# Designing a nanobody against a DUF695 domain-containing protein

Target, a DUF695 domain-containing protein from Hyphomicrobiales: MRRKGELSRAAIDHGWPFQVALPTEDERGERLRFDRDAERFCRGLHLSLAPRQHHVCRDDKWWTIYCFAEAEHAERFRKAFDGVPFDPRERGKGRSWMKWEASPKHRGP

Starting nanobody (both chains are numbered sequentially, without an antibody scheme): QVQLQESGGGLVQAGGSLRLSCAASGRTRGIKMMGWFRQAPGKEREFVAAVQWKDGTTYNADSVKGRFTISRDNAKNTVSLQMNSLKPEDTAVYYCAAPFVLSVGEQPVFYWGQGTQVTVSS

Computed backbone of the complex, before any changes:
Amino acid sequence: MRRKGELSRAAIDHGWPFQVALPTEDERGERLRFDRDAERFCRGLHLSLAPRQHHVCRDDKWWTIYCFAEAEHAERFRKAFDGVPFDPRERGKGRSWMKWEASPKHRGP
Amino acid sequence: QVQLQESGGGLVQAGGSLRLSCAASGRTRGIKMMGWFRQAPGKEREFVAAVQWKDGTTYNADSVKGRFTISRDNAKNTVSLQMNSLKPEDTAVYYCAAPFVLSVGEQPVFYWGQGTQVTVSS
């Protein structure tokens, strides 16, 4: 859910269109630790990571989408973490890469 | 499931050199990258350098480019950081780190070592 003052998902897709999906750990503590360490990696390499990531659901599993302003930065991240490319135009369609869900009943972590 | 052990820290004069090593043990097949972060007093932990496990591609933070060289020995599951032209600003605890993916479709995690102190005197 978007907080007051956060960029919208559409604004993120516009400014940071090169996106990488990683599976999300169910436990909140593990998710936050990984996100913090991944952000440090990006900062150290000056990768153009968006200020906010988002979550999608597929087959009752959650994924975190890491968004980049430059394609090369997204590819470095993808290789480092064995991620998969995510096309923001396919969000909610559930087909382009393994049937992503946009249903409200699958709220993000 | 993976244990990381650092060695090689110590006290060195500015302009000097030091070589850190990190050995991985346990279920090392899931390691995709190994590298180093550091944390200076009063600062947040920051990325230093890393090497891709499979193909040897290296990454370096801008602050250490040209001075630090990371290398790997896949037969021994070891990564080394050669630190040359050391500056007092390099003083920090250096942590070995490894992103780890057990299998496709599982969330990666970071494994961390205990840290080794590097102190560069002026």

All structures and outcomes described here are computed predictions, not laboratory measurements.

## Contacts from the three CDR loops

Round 1. In the binder's CDR3, Q107 lies along target P23, T24 and E25 and hydrogen-bonds to the E25 backbone, while F110 rests against target F34, D37 and F81. What happens with Q107L and F110M together?

Result: The pair is predicted to impair binding, so the starting design remains the parent, the best design so far. No reliable pose emerges. Leucine cannot form the side-chain hydrogen bond and methionine lacks an aromatic ring, but this round cannot separate their effects.

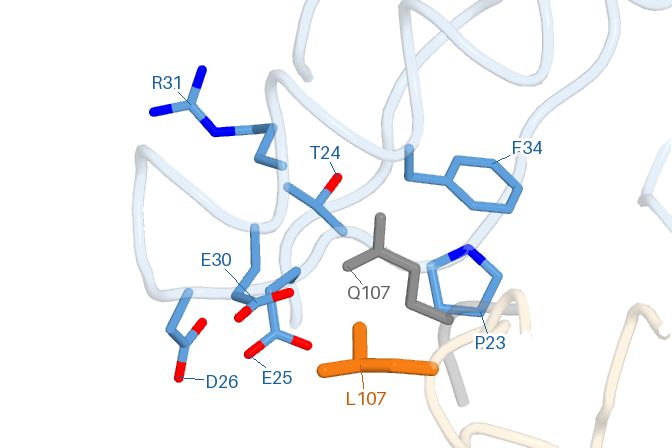
Q107L near target P23, T24, E25 and F34, with the old side chain gray, the new one orange and target residues blue. In every panel, a dashed line is a polar contact in that particular model; the text goes by what most predictions agree on, which may be fewer bonds.

Round 2. Binder M33, in CDR1, sits against target F41 and A80. How does M33R fare?

Result: It is expected to reduce affinity sharply and is discarded. The model cannot place this variant with confidence. A charged group is probably costly to bury against these nonpolar residues.

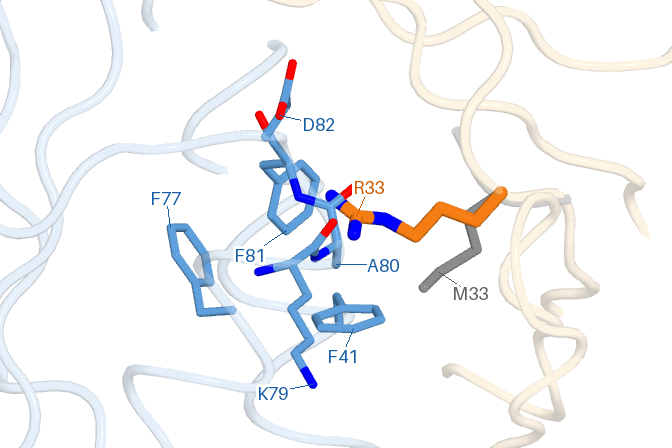
M33R laid onto the parent's pose, near target F41, A80 and F81.

Round 3. In CDR2, binder Q52 hydrogen-bonds to the backbone of target K79. What does Q52E do?

Result: The mutation underperforms in silico and is dropped, with no dependable pose to inspect. Glutamate resembles glutamine in shape but cannot donate a hydrogen bond to a backbone carbonyl. Its charge may also clash with target D82.

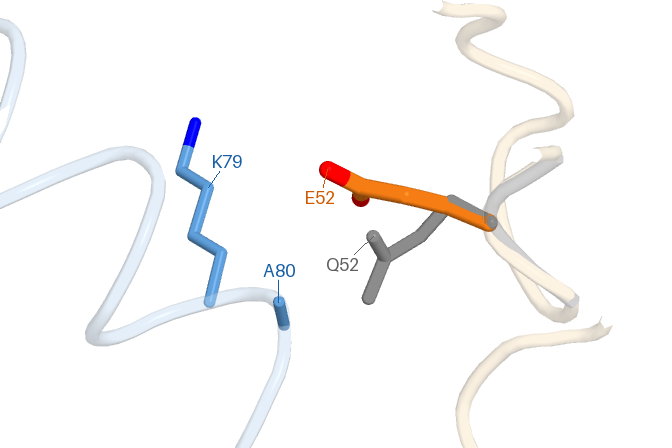
Q52E laid onto the parent's pose, beside target K79 and A80.

Round 4. Binder Q107 touches target P23, T24 and E25 and bonds to the E25 backbone. What is the effect of Q107V alone?

Result: Predicted binding is about the same, and the parent stays. Valine keeps contact with T24 and E25, while binder E44 gains a salt bridge to target R43. The glutamine's hydrogen bond seems dispensable. This casts suspicion on F110M in round 1, although valine is an imperfect stand-in for leucine.

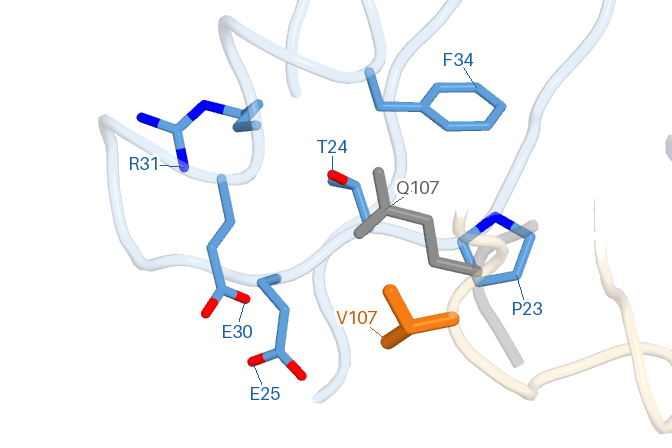
Q107V beside target P23, T24 and E25.

Round 5. Binder G105, in CDR3, only grazes target P23. What follows from adding a side chain with G105N?

Result: The variant matches the parent in silico and is not kept. Asparagine reaches target K61, but a contact at the rim of the site may be too exposed to contribute much.

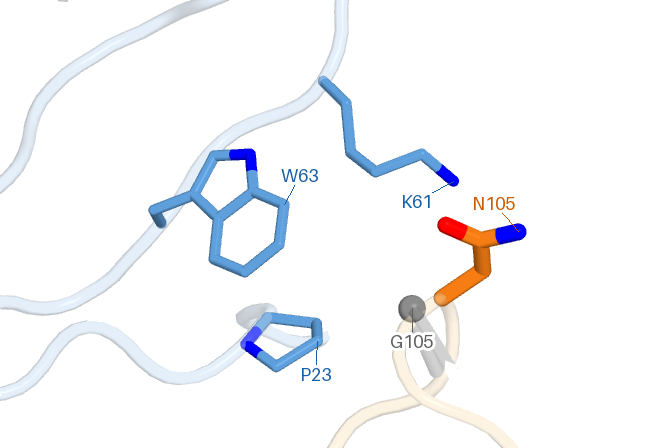
G105N with target P23, K61 and W63.

Round 6. Binder Y59, in CDR2, leans against target L45 and R76. How does the design respond to Y59T?

Result: The mutation is predicted to impair binding and is set aside. Its pose is uncertain. Threonine is probably too short to replace a ring that can cover both a leucine and the aliphatic stem of an arginine.

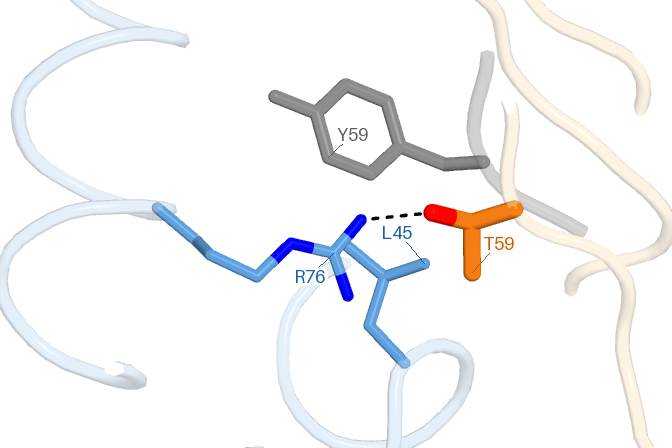
Y59T beside target L45 and R76.

## CDR3 and its neighbors

Round 7. Binder E106 makes only glancing contact with target P23. What does removing its side chain with E106G do?

Result: E106G is expected to enhance affinity and becomes the parent. Glycine likewise just brushes P23. The salt bridge from binder E44 to target R43 appears, but it also appeared in round 4 without benefit, so the contacts do not explain the gain. Added loop flexibility, or removing an acid near the target's acidic E25 and D26, might help.

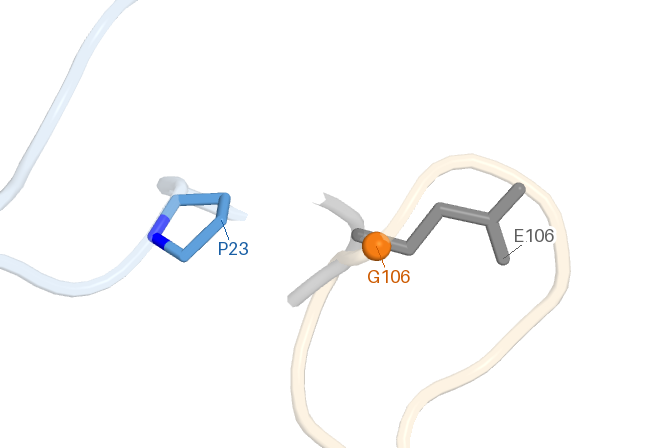
E106G near target P23.

Round 8. In this parent, binder P99 in CDR3 scarcely reaches target F81. How does P99L compare?

Result: It outperforms the parent in silico by a wide margin and is carried forward. Leucine nestles against both target F34 and F81, and binder T57 gains a hydrogen bond to target K79. The longer nonpolar side chain probably fills space beside the aromatic rings that proline leaves open.

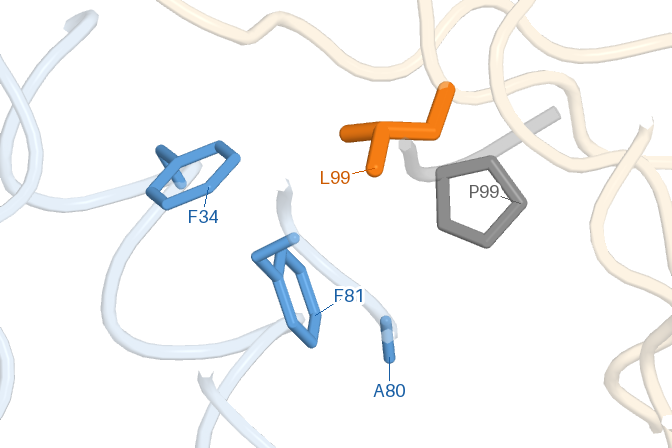
P99L among target F34, A80 and F81.

Round 9. Binder G105 still skims target P23. What happens with a positive charge there, G105K?

Result: Expected affinity hardly moves, so the parent is retained. K105 forms a salt bridge with target D26 and a backbone hydrogen bond with target K61. Binder M33 gains contact with target F81, and binder Q52 with target A80. However, binder L99 loses target F34, and binder Q107 loses its contact and hydrogen bond with target T24. The gains and losses may cancel.

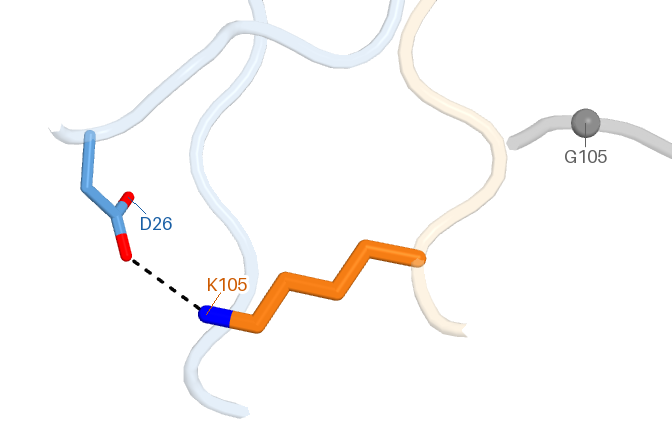
G105K near target D26, with the old binder laid onto the new pose.

Round 10. Binder D55, in CDR2, forms a salt bridge with target K79, and binder P108, in CDR3, rests on target F34. What do D55K and P108S do together?

Result: The pair leaves predicted binding essentially unchanged and is not adopted. K55 has no stable partner, while S108 still meets F34. Binder M33 loses target F41, and the hydrogen bonds from binder T57 to target K79 and from binder Q107 to target T24 disappear. These interactions appear dispensable, though the two mutations could offset each other.

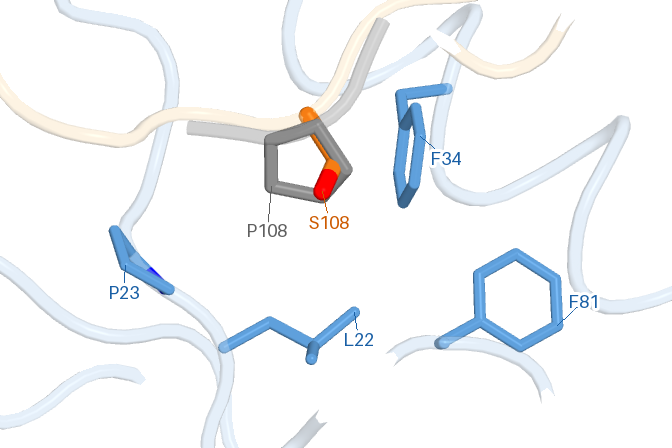
P108S among target L22, P23, F34 and F81.

Round 11. Binder Q52 lies against target K79 and bonds to its backbone. Binder Q107 runs along target P23, T24 and E25, bonding to the backbones of T24 and E25. What comes of combining Q52R and Q107H?

Result: The combination is predicted to improve binding, and both mutations enter the parent. R52 preserves the K79 interactions and adds a salt bridge to target D82. H107 covers the same loop as glutamine without the hydrogen bonds. The new salt bridge is a plausible cause, but neither mutation is tested alone, so the credit belongs to the pair.

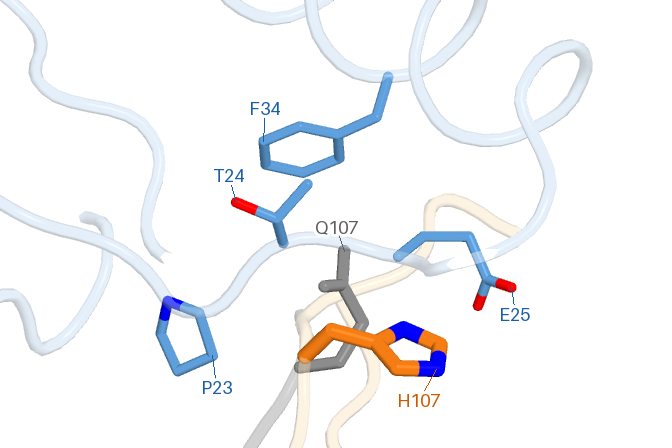
Q107H beside target P23, T24, E25 and F34.

## The aromatic patch and its charged rim

Round 12. Binder V109, in CDR3, is at the edge of contact with target F34. What does the polar replacement V109S do?

Result: It performs like the parent in silico and is left out. Serine only brushes target E25 and F34, and binder M33 loses contact with target F41. Position 109 probably buries too little surface for this change in polarity to matter.

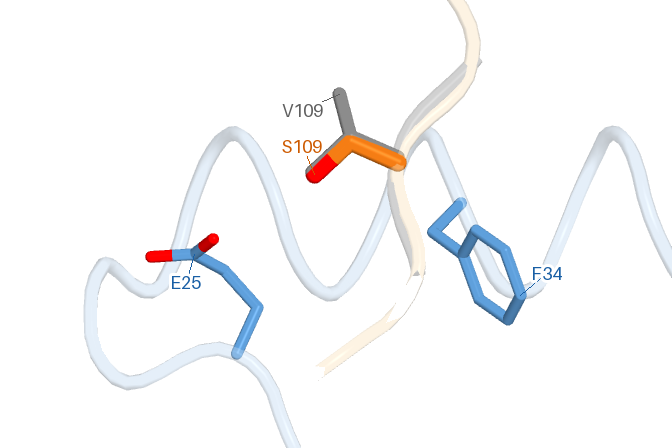
V109S near target E25 and F34.

Round 13. Binder M33 contacts target F41 and A80. How does the bulkier M33W fare?

Result: No real change in affinity is expected, and methionine stays. Tryptophan lies against F41 and hydrogen-bonds to the A80 backbone. Taken with round 2, this suggests that the position accepts a large, mostly nonpolar side chain far more readily than a positive charge.

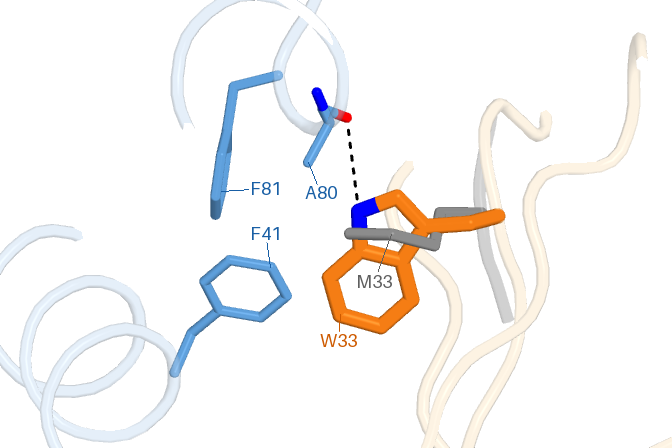
M33W among target F41, A80 and F81.

Round 14. Binder H107 lies along target P23, T24 and E25. What is the effect of H107R?

Result: Predicted binding holds level, so histidine remains. Arginine keeps those contacts and adds a salt bridge with E25. Binder E44 also pairs with target R36, and binder P108 meets target P23. Exposed ion pairs may gain little, because both partners must give up favorable interactions with water.

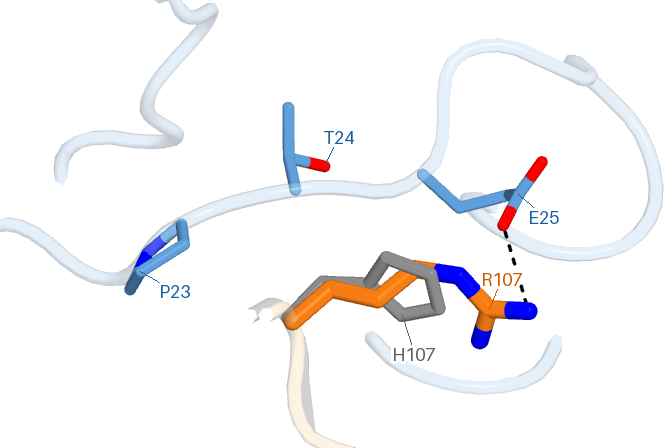
H107R beside target P23, T24 and E25.

Round 15. Binder K32, in CDR1, makes marginal contact with target D82. What does K32R change?

Result: The variant is on a par with the parent in silico and is not retained. R32 forms a salt bridge with D82, while binder M33 loses target F41. Because binder R52 already pairs with D82 in the parent, another positive partner may add little.

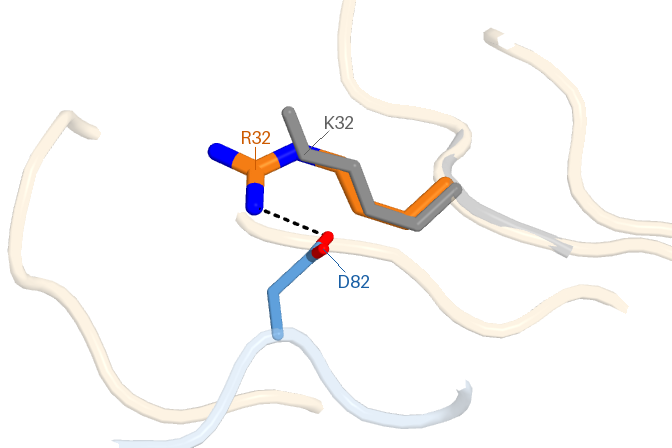
K32R near target D82.

Round 16. Binder L99 fits against target F34 and F81. How does L99M compare?

Result: Affinity is expected to stay about the same, and leucine is kept. M99 touches F81 but not F34, and binder M33 trades target F41 for F81. As in round 9, losing the F34 contact carries no evident net cost. A sizeable nonpolar side chain against F81 may be the main need here.

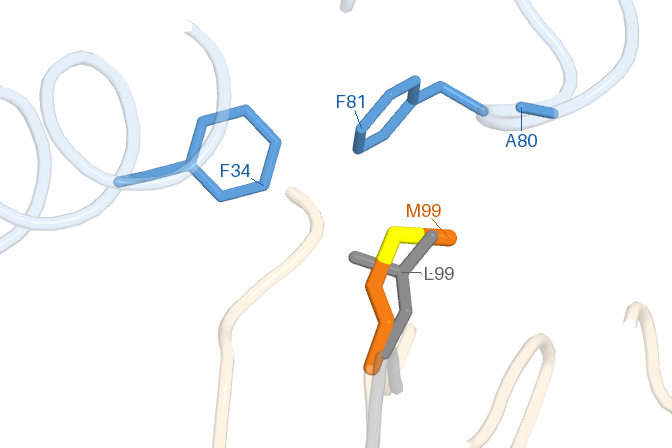
L99M among target F34, A80 and F81.

Round 17. Binder R52 lies against target K79, bonds to its backbone and pairs with target D82. What happens with R52Y?

Result: The mutation is expected to reduce affinity and is discarded. Tyrosine still touches K79 but makes neither the hydrogen bond nor the salt bridge. Together with Q52E, this suggests that the position needs a flexible hydrogen-bond donor able to reach the backbone.

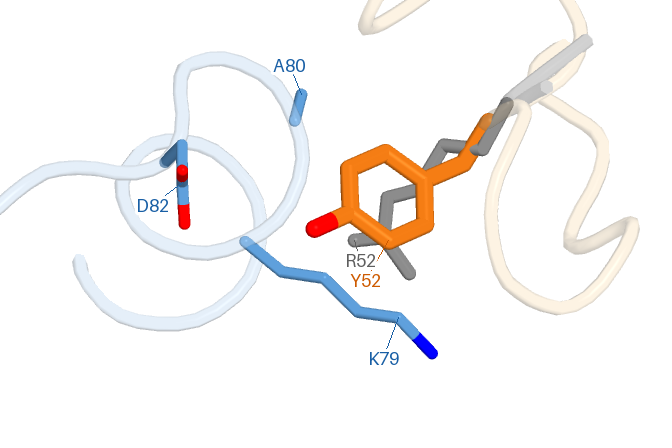
R52Y beside target K79, A80 and D82.

## What this target wants from a binder

The best design overall comes from round 11 and carries Q52R, P99L, E106G and Q107H. It far outperforms the starting design in silico, and its interface is modelled with confidence.

Final nanobody: QVQLQESGGGLVQAGGSLRLSCAASGRTRGIKMMGWFRQAPGKEREFVAAVRWKDGTTYNADSVKGRFTISRDNAKNTVSLQMNSLKPEDTAVYYCAALFVLSVGGHPVFYWGQGTQVTVSS

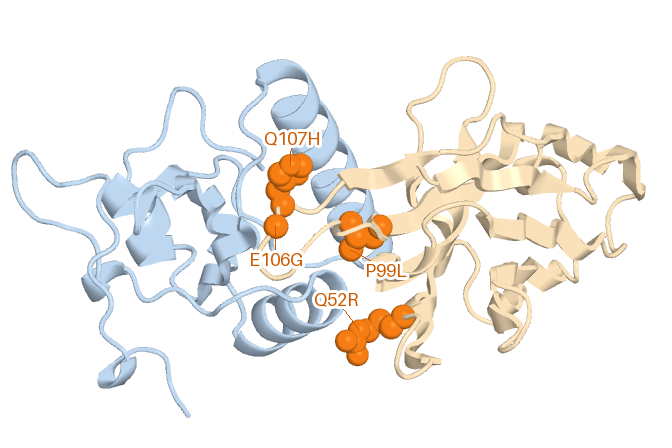
The final complex, with the target pale blue, the binder pale orange and the side chains that differ from the start as orange spheres.

The predictions favor nonpolar coverage of the target's helical surface at F34, F41, L45, A80 and F81. Binder position 99 does well with leucine or methionine, position 33 with methionine or tryptophan, and position 59 with its tyrosine. F110 is worth preserving against target F34 and F81, although it is never mutated alone.

At the polar edge, the predictions favor a hydrogen-bond donor at binder position 52 for the backbone of target K79, with arginine also reaching target D82. Glycine is preferred to glutamate at binder position 106. Position 107 tolerates varied side chains along the target's P23 to E25 loop, and positions 105 and 109 are indifferent to the changes tried.

The binder's framework also contributes in the model, though its residues go untested. Its F37 and R45 meet target R40, E44 pairs with target R43, F47 covers target F41 and L45, A61 and D62 engage target G44 and H46, and W112 rests against target D37.

The changes to avoid, according to the predictions, are arginine at binder position 33, glutamate or tyrosine at 52, threonine at 59, a return to proline at 99, and Q107L combined with F110M. Extra salt bridges from positions 32, 105 and 107 bring no predicted gain, whereas a better nonpolar fit at position 99 accompanies the largest one.